A nanobody against an archaeal PadR family transcriptional regulator

How does a binder grip a surface where small, nonpolar side chains lie among charged ones? On this archaeal PadR family regulator, the site combines helical alanines and leucines, several glutamates, an arginine and exposed loops. A nanobody must cover the greasy parts without burying polar groups unpartnered.

Target sequence: MLCVSAICMCGHGHGPCHYPAVGLVQLLILRVLHERPSHGYQIMDELEKMTSMKYIPEAGAVYTILRRMEERGLVTSEWKKKQSGADRRVYTLTEAGVEALKEGLKAVKTRTELMDSLVQFYDAHFAEKEEGGDA

Starting nanobody: EVQLVESGGGLVQPGGSLRLSCVGSGRTSDILSTGWYRQAPGQEPEFLARIFRSGAAFYADSVKGRFTISRDLAKSTVYLQMDYLKPEDTAVYYCNALMFGFENDAWGQGTQVTVSS

Modelled complex:
């Protein structure tokens, strides 16, 4: 499990964060590849756009995730030779990768519904009371 | 945490069949898919088959038509039916779970399958 620094709810360094931020980066990478085959730089660029936030994974972390995804059969890769410039490894989402994305997103949906219920509890019990102060 | 326990391995003659079982315990609600790998001595682990919570199943070309993955959600159990076994299928078979979070898979300790006359 990866704990991304900008969105990790617990401290990084002495234990992985297991809940609720788990899997965000991996799911975002699967989303990028669902749109089109991409090389590592393109994936990092898309992640930066999607998050608009302080979270930008290091290149090494992205490649480690991609390697593990390939070992799991979720992506495949091949070197693309270029007539000018450096060869690039291009990653493509497999059918199993599409299924992993779908099932992962279903799991996120369930967890998001729980988070929404907690926010609703806060709004009902604390935010309105604080706003109702007269003095 | 999730724990996986394999069973059903053994000695079988070429052309025979075995059914492997993988029983999950613990936080099994975090499992996105369960699958099977095998490893013969001195070789890299080989993916065989995987089934997702949706029921979608995927197979390596080397075992399509001979192996069938299935599940019993009520028992938290995934099965690998192996038919028409060949000596080349001899290996330790491992159950694997892809977890929500995608960080660390869960692995069983393996069960030996030996195909010889």
């Amino acid at each position: 499990m990866l704990c991304v620094s900008a969105i990790c709810m617990c401290g990084h360094g002495h234990g992985p964060c297991h809940y609720p931020a788990v899997g965000l980066v991996q799911l975002l990478i699967l989303r990028v590849l669902h749109e089109r085959p991409s090389h590592g730089y393109q994936i990092m660029d898309e992640l930066e756009k999607m998050t608009s936030m302080k979270y930008i994974p290091e290149a090494g972390a992205v490649y480690t995730i991609l390697r593990r995804m390939e070992e799991r059969g979720l992506v495949t890769s091949e070197w693309k030779k270029k007539q000018s410039g450096a060869d690039r490894r291009v990653y493509t989402l497999t059918e199993a990768g599409v299924e992993a994305l779908k099932e992962g997103l279903k799991a996120v949906k369930t967890r998001t519904e729980l988070m929404d219920s907690l926010v609703q509890f806060y709004d009902a019990h604390f935010a309105e009371k604080e706003e109702g102060g007269d003095a | 945490e999730v724990q996986l326990v394999e069973s059903g391995g053994g000695l079988v003659q070429p052309g025979g069949s075995l059914r492997l079982s993988c029983v999950g315990s613990g936080r099994t609600s975090d499992i996105l898919s369960t699958g099977w790998y095998r490893q013969a001595p001195g070789q890299e682990p080989e993916f065989l088959a995987r089934i997702f919570r949706s029921g979608a199943a995927f197979y390596a070309d080397s075992v399509k038509g001979r192996f069938t993955i299935s599940r019993d959600l009520a028992k938290s159990t995934v099965y690998l039916q192996m038919d028409y076994l060949k000596p080349e299928d001899t290996a330790v078979y491992y159950c694997n779970a892809l977890m929500f979070g995608f960080e660390n898979d869960a692995w069983g300790q393996g069960t030996q399958v030996t195909v010889s006359s």

All structures and binding changes here come from computation, not from the lab. Numbering runs sequentially along each chain rather than by an antibody scheme. Mutations are always in the binder, and target residues are labelled as such. The starting nanobody serves as the current lead until a mutant displaces it.

Relative to the current lead, the mutant with p.Arg50Leu, p.Phe58Leu and p.Gly101Val is predicted to bind far worse. In CDR2, Arg50 grazes target Arg72, and Phe58 lies against target Glu95, Ala96 and Glu99; in CDR3, Gly101 skims target Val22, Gly23 and Gln26. The mutant has no reliable pose. Leucine may cover the helix less well than a ring, but the three effects cannot be separated.

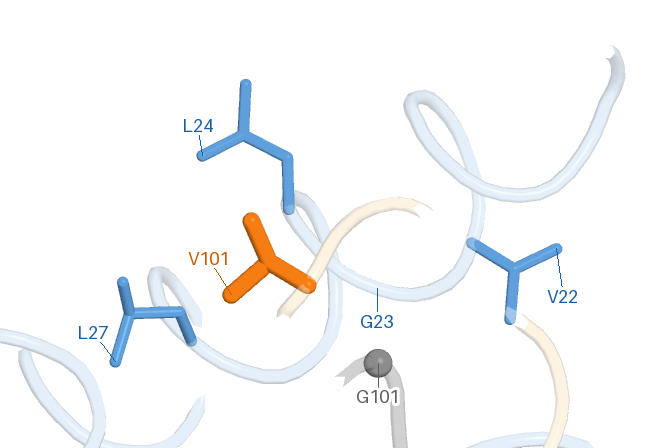
The p.Gly101Val site beside target Val22, Gly23 and Leu27, with the old side chain gray, the new one orange and target residues blue. Each close-up shows one of several predicted models, with close polar atoms joined by dashes; a bond that most other predictions lack is treated as absent in the text.

If p.Glu103Met and p.Asn104Asp are made in CDR3, the binder is predicted to bind worse. Binder Glu103 hydrogen-bonds to target Arg72 through its backbone, while Asn104 has no stable contact. Methionine keeps that backbone, so these contacts do not explain the loss, and no dependable pose emerges.

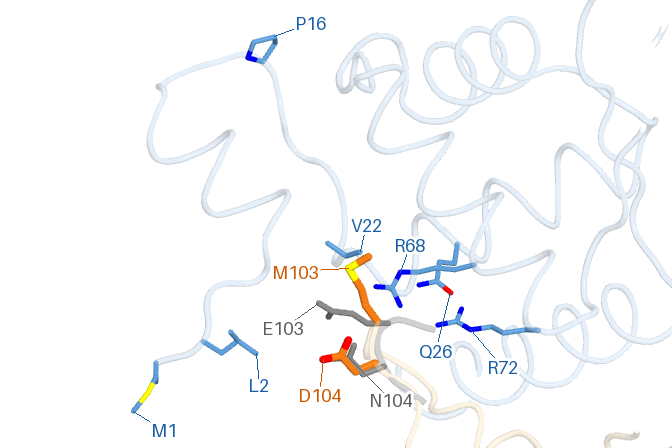
The p.Glu103Met and p.Asn104Asp sites near target Gln26, Arg68 and Arg72.

Introducing p.Phe52Lys and p.Glu103Val lowers predicted affinity sharply and leaves the pose uncertain. Phe52, in CDR2, covers target Ala96, Glu99, Ala100 and Glu103. Lysine might seem suited to those glutamates, but it plausibly makes a poor cover for the alanines between them. The valine, at the position whose backbone binds target Arg72, may also contribute.

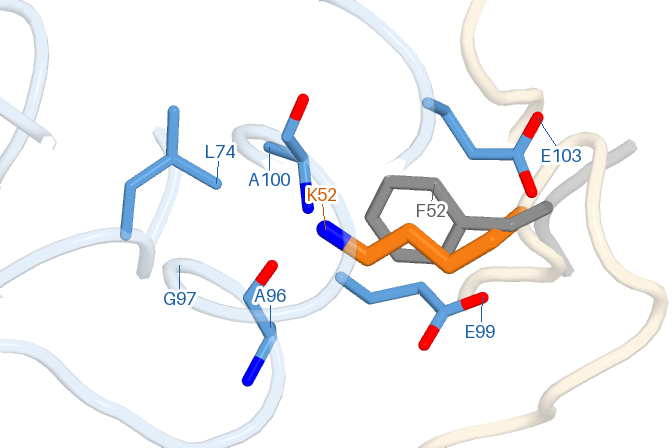
The p.Phe52Lys site, laid onto the earlier pose, with target Ala96, Glu99, Ala100 and Glu103.

Together, p.Leu32Tyr, p.Phe52Pro and p.Ser54Gly leave the modelled hold much looser, with no trustworthy pose. Leu32, in CDR1, rests on target Glu103 and Gly104, and Ser54, in CDR2, hydrogen-bonds to target Glu99 and Glu103. Losing both the serine hydroxyl and the Phe52 ring likely strips polar and nonpolar support from the same helix.

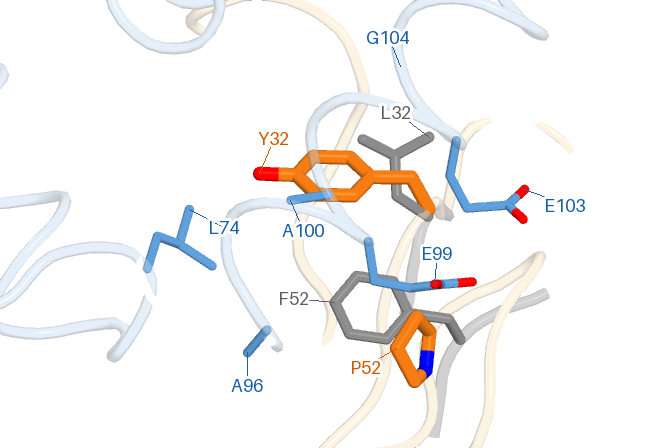
The p.Leu32Tyr and p.Phe52Pro sites, laid onto the earlier pose, with target Ala100, Glu103 and Gly104.

The p.Leu32Ala, p.Phe100Leu and p.Glu103Asp mutant, modelled with the target, is seemingly a far weaker binder. In the lead, CDR3's Phe100 sits against target Ala107, Val108 and Arg111. All three replacements are smaller, so lost packing is a reasonable guess, though there is no firm pose to check.

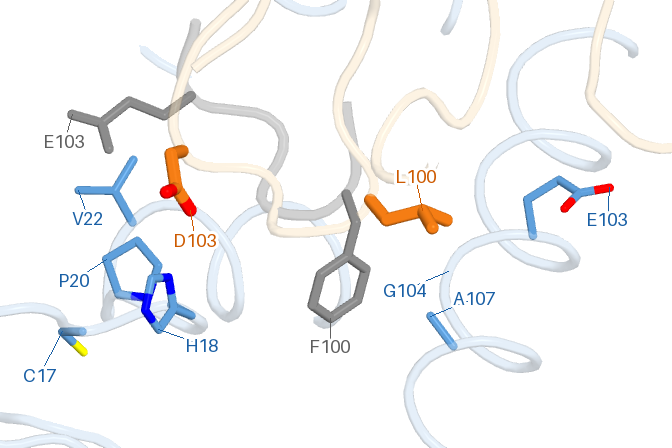
The p.Phe100Leu and p.Glu103Asp sites, with target His18, Pro20, Val22 and Ala107.

According to the prediction, the p.Glu103Phe and p.Asn104Tyr mutant binds far worse than the current lead. Two rings replace polar side chains where the loop meets target Arg72, and no convincing pose results. They may disturb the loop's shape; extra hydrophobic surface helps only when it has somewhere to fit.

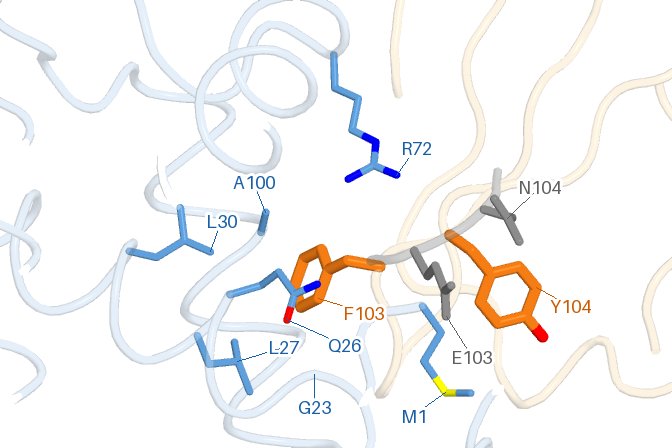
The p.Glu103Phe and p.Asn104Tyr sites, laid onto the earlier pose, with target Gln26, Leu27 and Arg72.

Relative to the current lead, the mutant with p.Ala56Pro, p.Leu98Met and p.Gly101Thr is predicted to bind better. In CDR2, proline touches target Glu99 as alanine did. In CDR3, the longer Met98 keeps leucine's contact with target Arg72 and also reaches target Leu74, while Thr101 settles against target Ala21. Elsewhere, framework Tyr37 and CDR2's Arg50 gain hydrogen bonds to the backbone of target Glu71 and Arg72, respectively. Leu32 trades target Gly104 for Ala100, Phe52 leaves target Glu103, and Asp30 loses its salt bridge to target Arg111. This suggests a reseated interface, creditable to no single mutation. All three are carried forward.

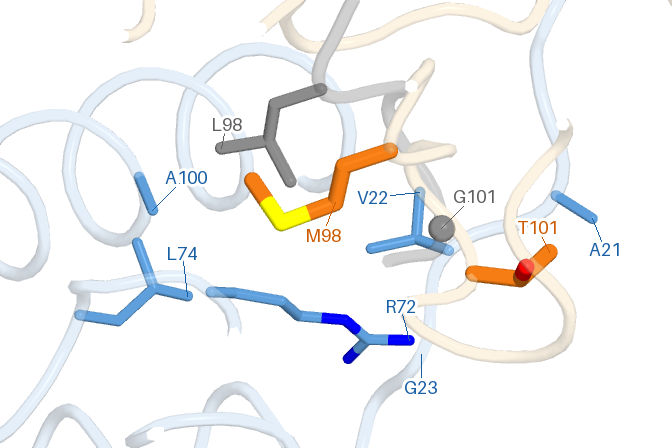
The p.Gly101Thr and p.Leu98Met sites, with target Ala21, Arg72 and Leu74.

If p.Phe100Tyr and p.Thr101Asn are made, the binder is expected to bind better. Phe100 by now lies against target Pro20 and Ala107, with a backbone-to-backbone hydrogen bond to target Gly23; tyrosine keeps these and reaches target His18. Asn101 still touches target Ala21 and adds a hydrogen bond between their backbones. The two loops apparently fit more closely, and this mutant becomes the current lead.

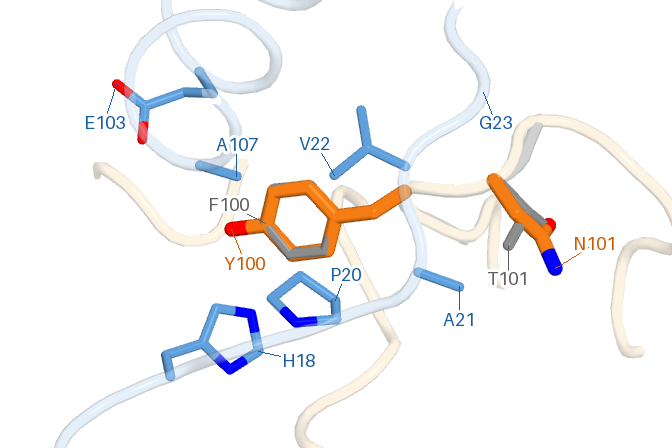
The p.Phe100Tyr and p.Thr101Asn sites, with target His18, Pro20, Ala21, Gly23 and Ala107.

Introducing p.Leu32Trp, p.Arg50Tyr and p.Tyr100Asn greatly lowers predicted affinity, and the pose becomes unreliable. Tryptophan may crowd target Ala100 and Glu103, tyrosine may miss arginine's bond to the target Arg72 backbone, and asparagine offers target Pro20 no ring. Any of these could matter.

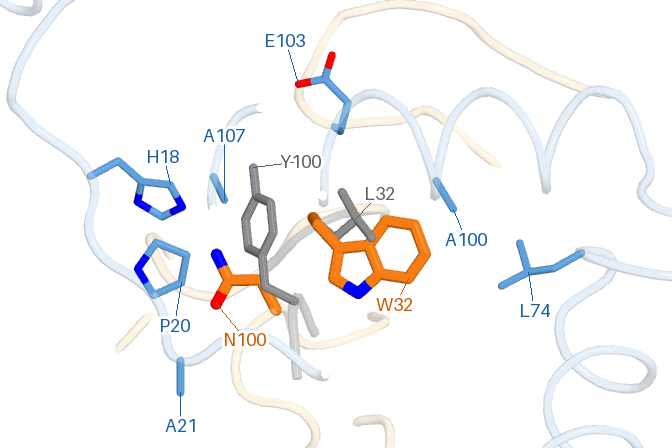
The p.Tyr100Asn and p.Leu32Trp sites, laid onto the earlier pose, with target Pro20, Ala100, Glu103 and Ala107.

The CDR3 mutations p.Phe102Leu, p.Asn104Asp and p.Asp105Glu leave the predicted hold far looser. Phe102 contacts target Gln26, Leu27, Leu74 and Ala100; leucine keeps Gln26, Leu27 and a backbone bond to target Arg72. Glu105 preserves aspartate's salt bridge to that arginine, which Asp104 only brushes. Although Asn101 gains target Val22, Tyr100 loses target Ala107 and its bond to target Gly23. The loop seems to sit less well, despite the intact salt bridge.

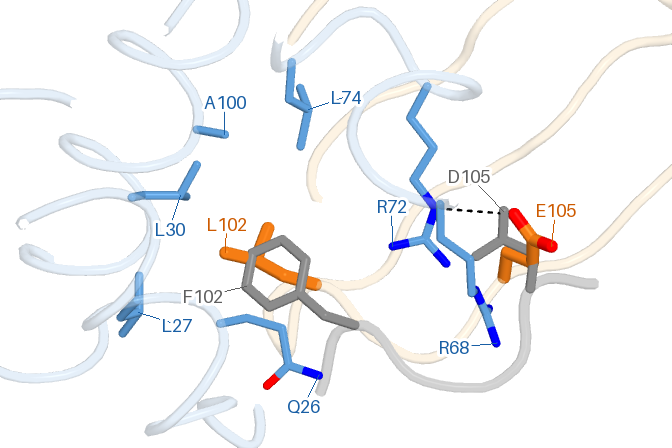
The p.Phe102Leu and p.Asp105Glu sites, with target Gln26, Leu27, Arg72 and Leu74.

The p.Arg50Thr, p.Phe52Asn and p.Asp105Lys mutant, modelled in the complex, is seemingly a much weaker binder, with no settled pose. Threonine is probably too short to reach the target Arg72 backbone, and lysine puts a like charge where that arginine had a partner. Asparagine also removes the ring over target Ala96 and Ala100.

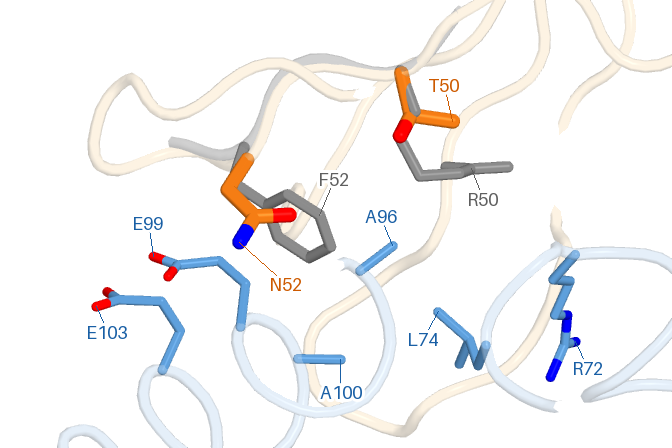
The p.Phe52Asn and p.Arg50Thr sites, laid onto the earlier pose, with target Arg72, Ala96 and Ala100.

According to the prediction, the p.Leu32Ile and p.Phe102Asn mutant binds far worse, without a credible pose. Isoleucine reshapes the side chain touching target Ala100 and Glu103. Asparagine is the larger chemical change, plausibly too small and polar for target Leu27 and Leu74, though it is not tested alone.

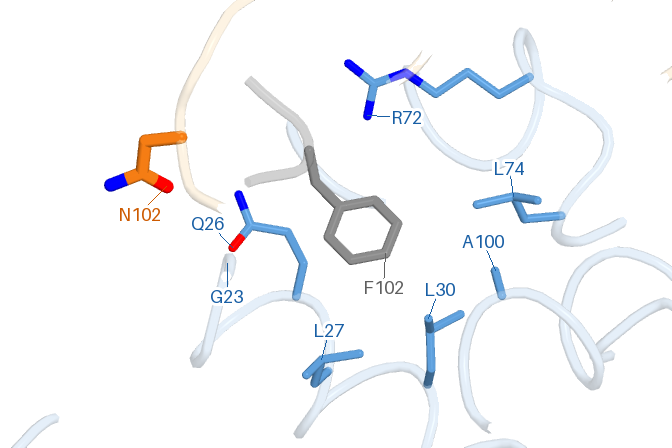
The p.Phe102Asn site, laid onto the earlier pose, with target Gln26, Leu27 and Leu74.

Relative to the current lead, the mutant with p.Leu32Phe, p.Phe52Tyr and p.Ser54Arg is expected to bind far worse. All three enlarge side chains facing the target helix from Ala96 to Glu103, and arginine replaces the serine bonded to target Glu99. Crowding could outweigh any charge attraction, but the pose is too uncertain to tell.

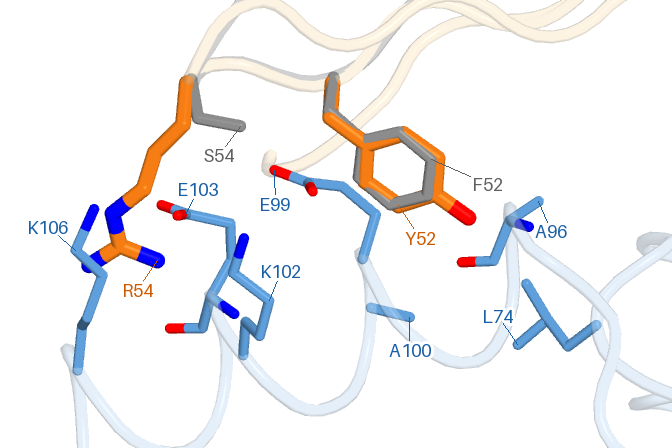
The p.Phe52Tyr and p.Ser54Arg sites, laid onto the earlier pose, with target Glu99, Ala100 and Glu103.

If p.Ser29Asp and p.Asn101Gln are made, the binder is predicted to bind worse. In CDR1, Ser29 rests on target His18, whereas aspartate only grazes target His18 and Pro20. Gln101 retains asparagine's packing and backbone bond with target Ala21. The visible loss is at position 29, although a cost from the longer glutamine cannot be excluded.

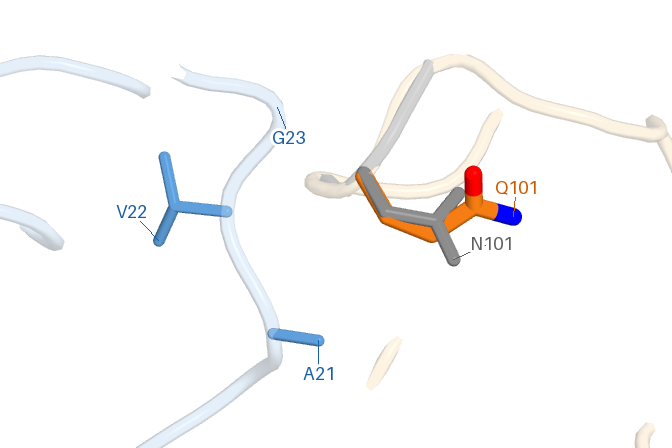
The p.Asn101Gln site beside target Ala21, Val22 and Gly23.

Introducing p.Thr28Ile and p.Pro56Asn raises predicted affinity. Position 28, in CDR1, has no lasting target contact before or after. Asn56 keeps proline's packing on target Glu99 and adds a hydrogen bond to it, while Phe102 loses touch with target Ala100. An amide suits a glutamate partner and is the likelier explanation, though an indirect effect of isoleucine remains possible. Both mutations pass into the current lead.

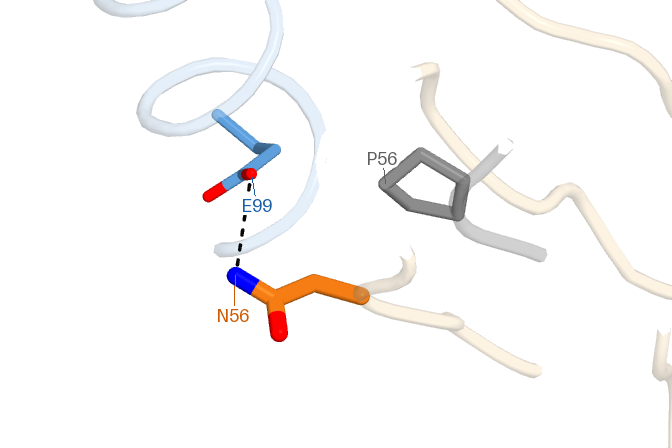
The p.Pro56Asn site beside target Glu99.

Combining p.Leu32Phe, p.Phe52Ala and p.Glu103Ile leaves the modelled hold much looser, with no dependable pose. Alanine cannot span the target helix from Ala96 to Glu103 as Phe52 does, and a ring at position 32 apparently does not compensate. Isoleucine may also unsettle the backbone that binds target Arg72.

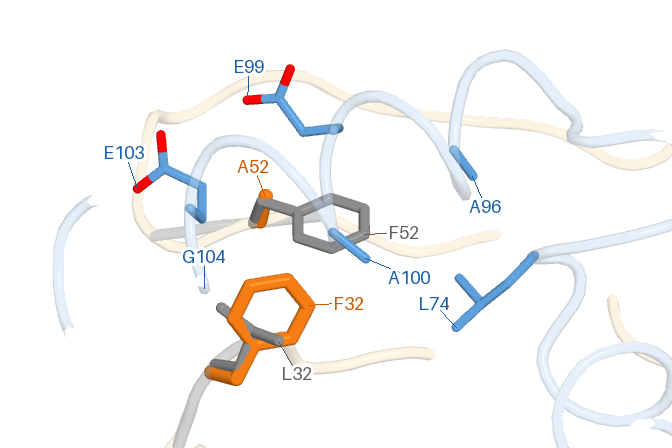
The p.Leu32Phe and p.Phe52Ala sites, laid onto the earlier pose, with target Ala96, Ala100 and Glu103.

The best design overall therefore differs from the start by p.Thr28Ile, p.Ala56Asn, p.Leu98Met, p.Phe100Tyr and p.Gly101Asn. It is predicted to bind far better than the starting nanobody, with a confidently modelled interface.

Final nanobody: EVQLVESGGGLVQPGGSLRLSCVGSGRISDILSTGWYRQAPGQEPEFLARIFRSGNAFYADSVKGRFTISRDLAKSTVYLQMDYLKPEDTAVYYCNAMMYNFENDAWGQGTQVTVSS

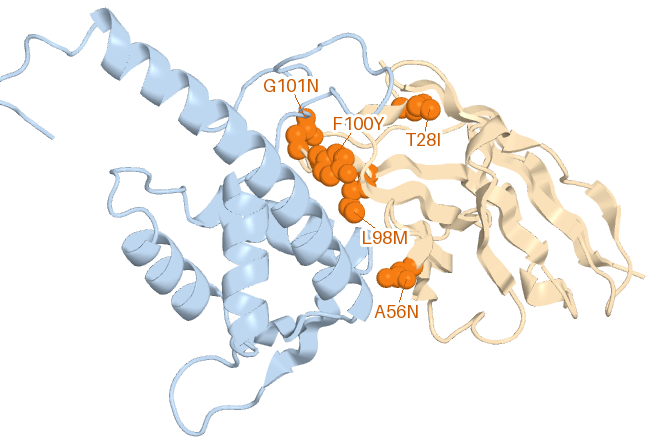
The whole final complex, with the target pale blue, the binder pale orange and side chains that differ from the start as orange spheres.

For this target, the predictions favor aromatic cover with well-placed polar partners. On the acidic helix, binder Phe52 and Phe58 cover target Ala96 and its neighbors, Leu32 rests on target Glu103, and the small, neutral Ser54 and Asn56 hydrogen-bond to target Glu99. Binder Phe102 lies against target Gln26 and Leu27, flexible Met98 reaches target Leu74, and Tyr100 and Asn101 bond to the target loop backbone at Gly23 and Ala21. Target Arg72 is a hub, engaged by acidic Asp105, by Arg50 and by the backbone of binder positions 102 and 103.

The predictions argue against shrinking the interface rings, reversing the charge at binder position 105, or replacing binder Leu32, Arg50, Phe52 or Glu103. Because every mutant combines changes, these are warnings drawn from combinations rather than verdicts on single residues.